Designing a minibinder against ribosomal protein uL22

The site on uL22, a large ribosomal subunit protein from an unclassified Planctomycetota bacterium, posed a problem of mixed chemistry. Its helices exposed leucine, valine and methionine beside lysine, arginine and glutamate. A binder had to cover the greasy side chains without stranding the charged ones away from water or a partner.

Target sequence: MGYRASHQYARISPRKAGLVMSMIRGMPLEEALRVLDFSPRRAAKLVARVLRSAMANADEQEADLELLYVADARADQGPALRRMTPRARGSADVRRRPTCHLMVELEEAED

Starting binder, 85 residues: DEEDEDELDLIIPGFKYILRLAKKGKISKEEAEELVEEAVKIFKKKYKNDDGGDEDDEEDFYDNMQMLKDIVYNFLKSLFQKKNQ

The two are predicted to dock like this:
């Protein structure tokens, strides 16, 4: 039915990735990739990578890649990686390293 | 409750609507770009008036807004240009 790919624990804000996901949701795959490839943003590059993984899965199943569109795109908040960087200043820099669970699902446009 | 989104979540449907109008030929590329800029101006103003602005949040807001604008402008460019690829 759909062709999925995911990228767990992506080191990117779920907010930033979610915005990219919202922009591409419903777009034909080719257009989504083209738009994301022109963006220098890390979020766009990560999402494009997940899209390509889903495209490869669809290609293995002999889907018509020109009929593929982004049926679902989500960036779910993952566990925050708390990295206590040892500091000579004695304060623990509790850096909240957000993680993100990226998921896309492609579907063929059906007649 | 303001955590359901920030201005960036609310502007995305507007951007997609503008793109749909341009795709249907209802507005020109320039009209679409002006609508995008107007929306950005409105939402930047709303964000600034919120005064919840930490310096880090403010930079993220503008960076994310610019990211969304770049995506929209690239799509408009692709839509109105004959790209030979």
């Amino acid at each position: 039915m759909g062709y999925r790919a995911s990228h767990q624990y992506a080191r990117i804000s779920p907010r930033k990735a979610g915005l990219v996901m919202s922009m591409i949701r419903g777009m034909p795959l080719e257009e989504a990739l083209r738009v994301l490839d022109f963006s220098p943003r890390r979020a766009a590059k990560l999402v494009a990578r997940v899209l390509r993984s889903a495209m490869a899965n669809a290609d293995e199943q002999e889907a018509d890649l020109e009929l593929l569109y982004v049926a679902d795109a989500r960036a779910d908040q993952g566990p925050a990686l708390r990295r206590m960087t040892p500091r000579a200043r004695g304060s623990a820099d509790v850096r909240r390293r957000p993680t993100c669970h990226l998921m896309v699902e492609l579907e063929e446009a059906e007649d | 409750d303001e955590e359901d989104e920030d201005e960036l979540d609310l502007i995305i449907p507007g951007f997609k609507y503008i793109l749909r109008l341009a795709k249907k030929g209802k507005i020109s590329k320039e009209e679409a770009e002006e609508l995008v800029e107007e929306a950005v101006k409105i939402f930047k103003k709303k964000y600034k008036n919120d005064d919840g602005g930490d310096e880090d949040d403010e930079e993220d807001f503008y960076d994310n807004m610019q990211m969304l604008k770049d995506i929209v402008y690239n799509f408009l460019k692709s839509l109105f240009q004959k790209k030979n690829q």

All structures and binding effects here were computed, and none was tested by experiment. In each round, a script made several swaps in the running best, initially the starting binder.

1. Of the two, the running best and the L8M+D63S+L68M+I71V variant, the running best was predicted to bind far better. Binder Leu8, Leu68 and Ile71 had together covered target Leu19, Met23 and Val35, while binder Asp63 paired with target Lys16 and Arg41. Serine lacks that charge and valine has less reach, but the variant could not be placed reliably, so no single cause emerged.

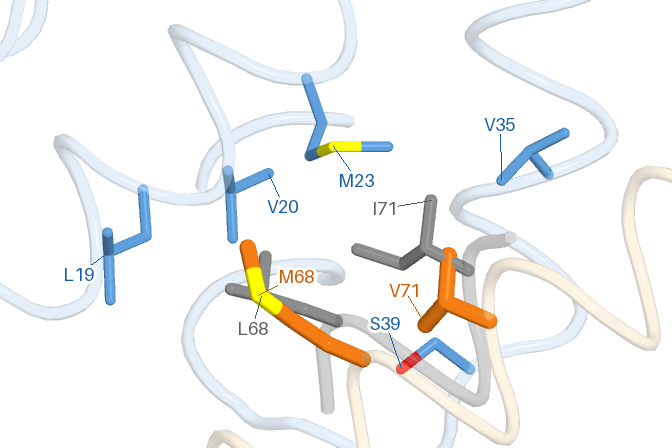
I71V and L68M, overlaid on the earlier pose near target Leu19, Met23 and Val35, with old side chains gray, new ones orange and target residues blue. Dashes in these pictures mark polar contacts in a single prediction; the text counts only contacts that most of the models share.

2. Consider N64D+S78Y: predicted affinity fell relative to the running best. Binder Asn64 had hydrogen-bonded to target Lys16, and binder Ser78 to target Arg34. Aspartate might suit a lysine, and tyrosine can lie along an arginine, so the old contacts did not explain the loss. The variant's placement was uncertain.

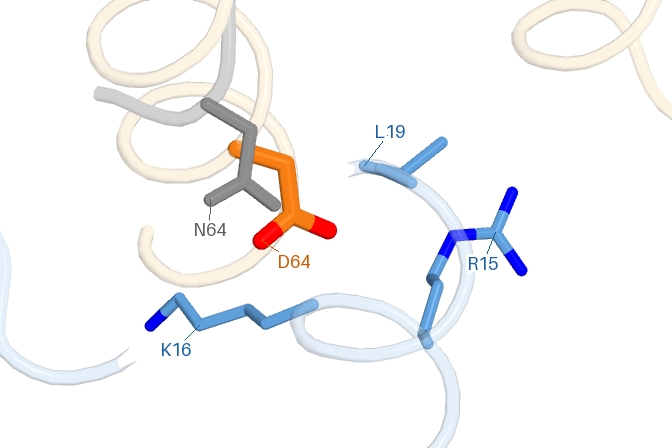
N64D near target Arg15, Lys16 and Leu19.

3. Following M67V+N74F, modelled binding was much weaker, with no dependable pose. Binder Met67 had reached target Lys16, Leu19, Val20 and Arg41, a span that short, branched valine probably could not cover. Phenylalanine also added bulk where binder Asn74 had met target Phe38.

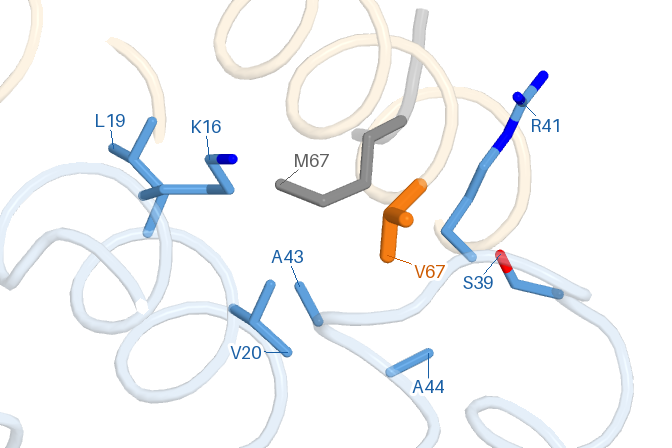
M67V amid target Lys16, Leu19, Val20 and Arg41.

4. Taking on E5R+F15L+L68I+F75D brought a large predicted loss of binding and left the docking unresolved. Binder Phe15 and Leu68 had both rested on target Met23, and binder Phe75 on target Met27, Glu31 and Val35. Aspartate at 75 plausibly put a charge against nonpolar surface and beside another acid, though the other swaps may have contributed.

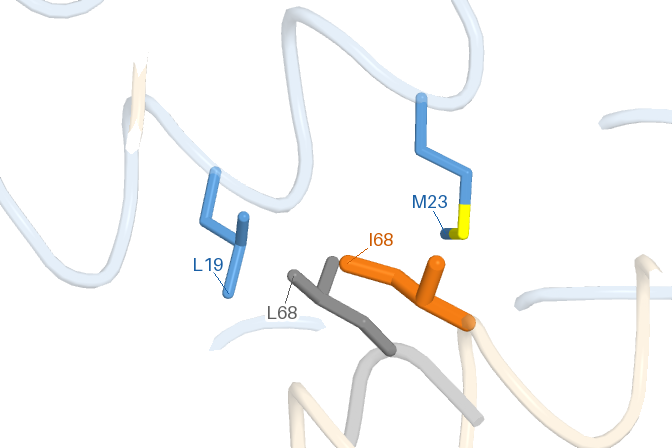
L68I beside target Leu19 and Met23.

5. In the N64Q+Q66E variant, predicted recognition of the target was far poorer. Binder Asn64 had donated or accepted a hydrogen bond at target Lys16, and longer glutamine may have overshot. Glutamate at 66, where glutamine had leaned on target Arg41, looked chemically reasonable, but no trustworthy pose showed what it did.

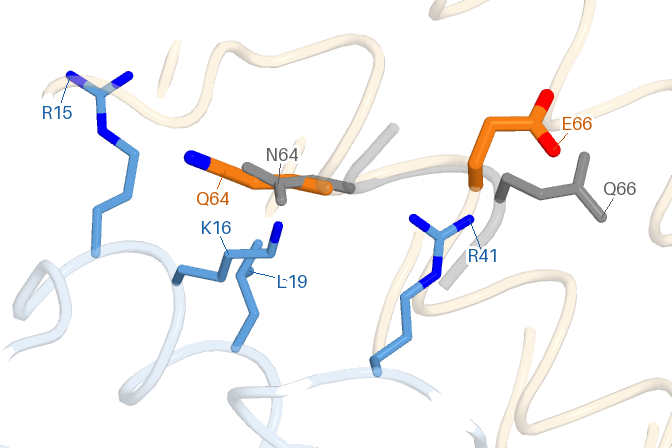
N64Q and Q66E near target Lys16, Leu19 and Arg41.

6. With E55P+D70E+I71L+S78Y, predicted engagement was enhanced, and this became the running best. Binder Asp70 had only grazed target Arg41, whereas Glu70, one carbon longer, formed a salt bridge with it. Binder Leu71 kept isoleucine's contacts with target Met23 and Val35. Binder Tyr78 traded serine's hydrogen bond for packing against target Glu31 and Arg34, and Pro55 made no lasting contact. Since S78Y had also appeared in round 2, its value may have depended on the accompanying swaps.

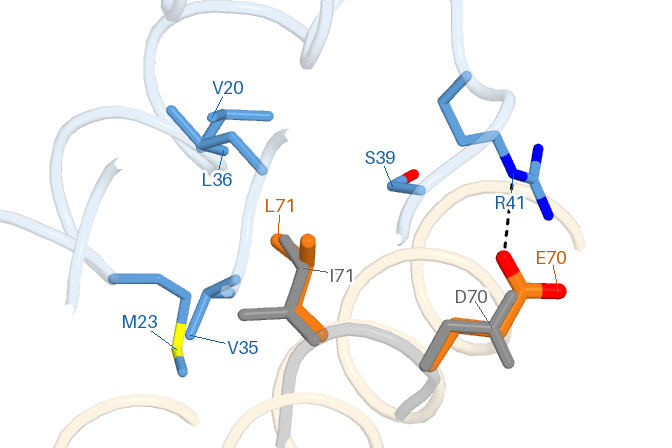
I71L and D70E near target Met23, Val35 and Arg41.

7. Between the running best and D6Q+Q66M+K77Q+Y78E, the prediction strongly favored the running best. Glutamine removed the charge that had paired binder Asp6 with target Arg15, and glutamate replaced the binder's Tyr78 ring with an acid near target Glu31. Either could explain the unsettled pose, as binder Gln66 and Lys77 had hardly met the target.

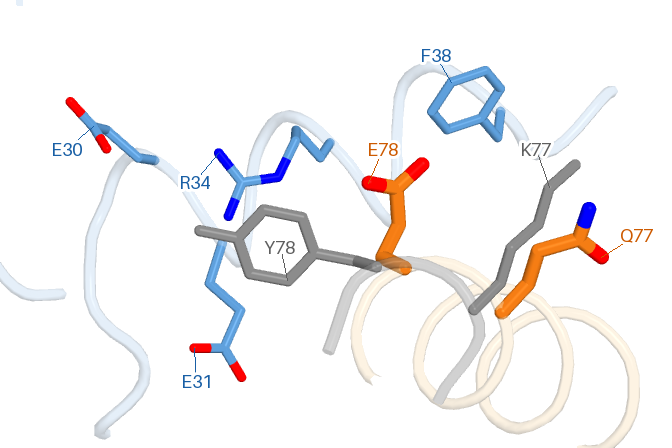
Y78E and K77Q near target Glu31, Arg34 and Phe38.

8. For E5T+I12V+N74L, computed affinity rose, and all three swaps were kept. Binder Asn74 had by now hydrogen-bonded to the backbone of target Val35. Leucine gave up that bond but packed against target Val35, Phe38 and Ser39, plausibly a better match for this largely nonpolar spot. Binder Val12 held target Ser22 and Met23 but lost Leu19, and binder Leu71 lost target Val35. Thr5 made no steady contact.

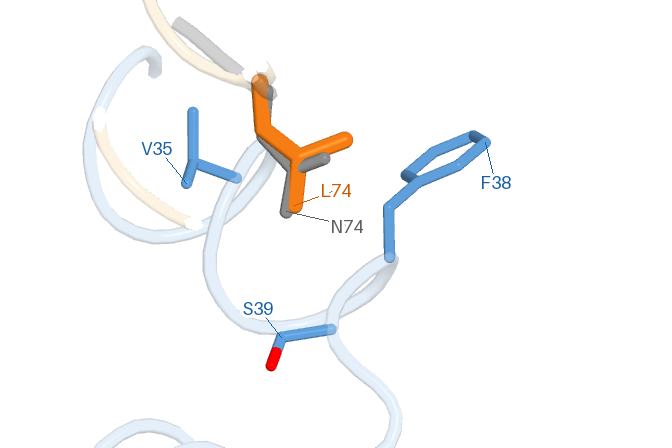
N74L beside target Val35, Phe38 and Ser39.

9. After K77A+L79T, the binder was predicted to bind more strongly, giving a new running best. Neither old side chain had held the target; binder Ala77 also stayed clear, and Thr79 merely brushed target Glu31. The contacts did not explain the gain.

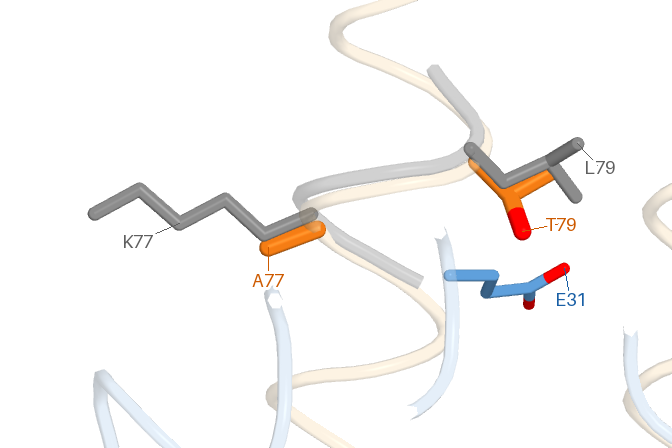
L79T and K77A, with target Glu31.

10. Adopting L68Y+E70Y+F75V meant a large loss of predicted binding, with no credible pose. Tyrosine could not replace the salt bridge from binder Glu70 to target Arg41, and at 68 it may have crowded target Leu19 and Met23. Valine was probably too short to cover target Met23, Met27, Glu31 and Val35 as binder Phe75 had.

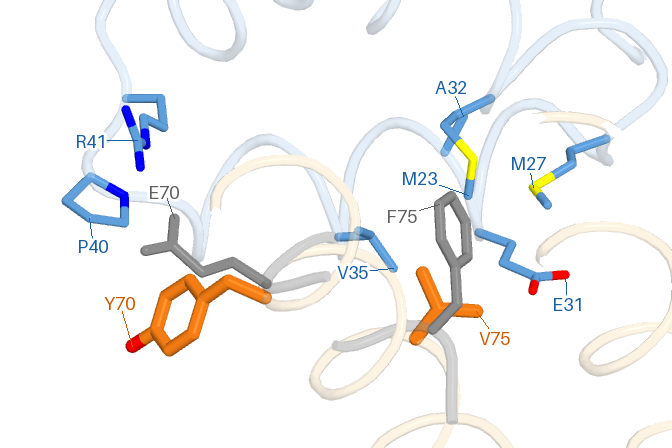
F75V and E70Y, overlaid on the earlier pose near target Met23, Met27, Val35 and Arg41.

11. In the D9E+F15L+L68F+E70G variant, modelled recognition was much poorer and the placement doubtful. Glycine removed the binder's Glu70 bridge to target Arg41 and tends to loosen helices. Exchanging leucine and phenylalanine at binder 15 and 68 kept the composition around target Met23 but changed the shape. Glutamate lengthened binder Asp9, a partner of target Arg15.

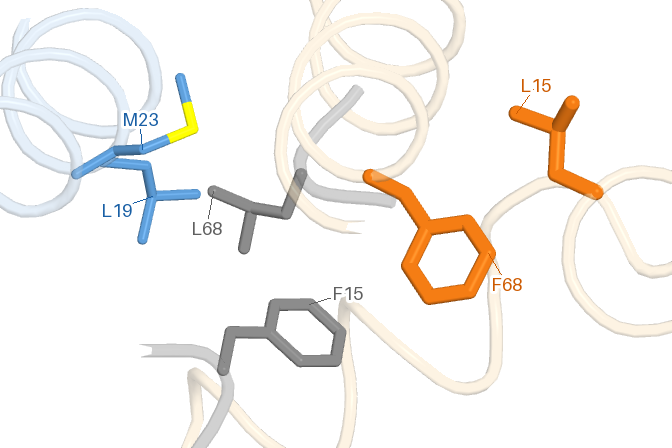
L68F and F15L beside target Leu19 and Met23.

12. With V12W+K16Y+D63Y+Y78H, engagement was expected to be severely impaired, and no convincing pose emerged. Binder Lys16 had hydrogen-bonded to the backbone of target Ser22 and Arg25, and binder Asp63 had bridged target Lys16 and Arg41; tyrosines removed both charges. Tryptophan may have crowded target Ser22 and Met23, while histidine offered target Glu31 and Arg34 a smaller ring.

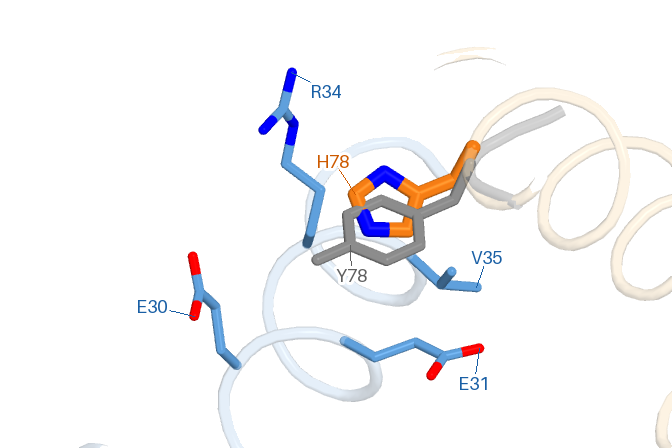
Y78H, overlaid on the earlier pose near target Glu31 and Arg34.

13. Of the running best and N64D+M67S+L74Y, the former was by far the better predicted binder. The variant's pose was unreliable. As in round 3, binder Met67 shrank while position 74 gained a ring near target Phe38, so those effects could not be separated. Serine likely left target Leu19 and Val20 poorly covered, whatever aspartate offered target Lys16.

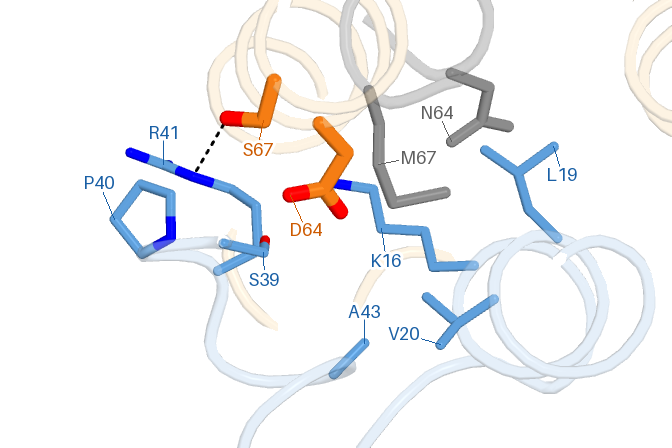
M67S and N64D near target Lys16, Leu19, Val20 and Arg41.

14. Consider D9F+V12A+L68W+F75V: computed affinity dropped steeply, without a secure pose. Phenylalanine erased the salt bridge from binder Asp9 to target Arg15. Around target Met23, binder positions 12 and 75 shrank while 68 grew, suggesting gaps in some places and crowding in another.

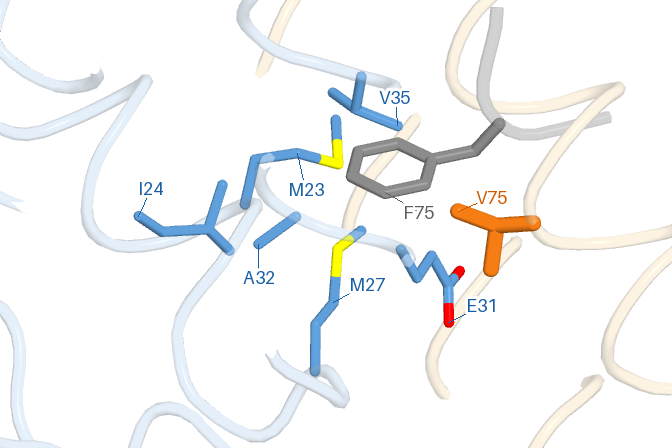
F75V near target Met23, Met27, Glu31 and Val35.

15. Following D1S+E59A+N64D+F75M, predicted binding was stronger, and the variant became the running best. Binder Asp64 turned a hydrogen bond with target Lys16 into a salt bridge while still touching target Leu19, so its earlier losses probably reflected context. Flexible binder Met75 kept target Met23, Met27 and Val35 but released Glu31, and binder Val72 newly reached target Met23. Ser1 and Ala59 made no lasting contact. No single swap could be credited.

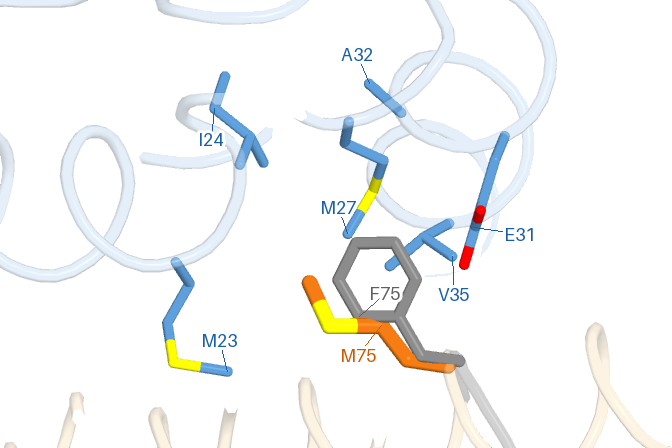
F75M near target Met23, Met27, Glu31 and Val35.

16. Taking on L71E+N84S produced a large predicted loss of binding and an uncertain pose. Binder Leu71 had by then rested against target Val20, while binder Asn84 lay in a loop without steady contact. Burying glutamate against nonpolar surface was the likelier cause, since a charge sheds its water at considerable cost.

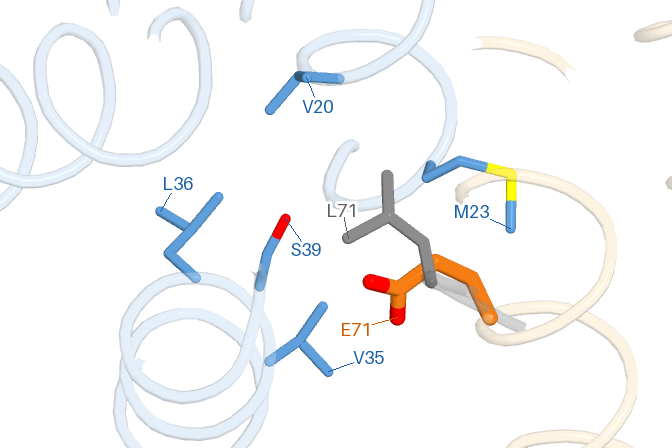
L71E near target Val20, Met23 and Val35.

The best design overall came from round 15 and carried the swaps of rounds 6, 8, 9 and 15. It had a confidently modelled interface and was predicted to bind far better than the start.

Final sequence: SEEDTDELDLIVPGFKYILRLAKKGKISKEEAEELVEEAVKIFKKKYKNDDGGDPDDEADFYDDMQMLKELVYLMLAYTFQKKNQ

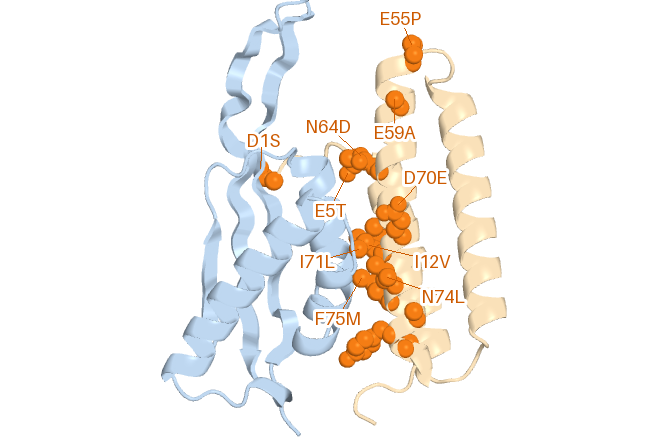
The final complex, with the target pale blue, the binder pale orange and side chains that differ from the start as orange spheres.

The predictions favored a nonpolar center on binder helices 1 and 3. Binder Leu8, Val12, Phe15, Leu68, Leu71 and Val72 covered target Leu19, Val20 and Met23. Long, flexible Met67 spanned target Leu19 to Arg41, while binder Leu74 and Met75 together covered target Met27, Val35 and Phe38. Around this center, the models favored binder acids at 63, 64 and 70 facing target Lys16 and Arg41, binder Lys16 at the backbone of target Ser22 and Arg25, binder Lys23 paired with target Glu31, and a tyrosine at 78 along target Glu31 and Arg34.

The predictions disfavored designs with acids at binder 71 or 75, short side chains at 67 or 75, rings at 74, any tested replacement of Leu68, or loss of the acids at 63 or 70. Because every swap came with others, these preferences remain inferences from combinations.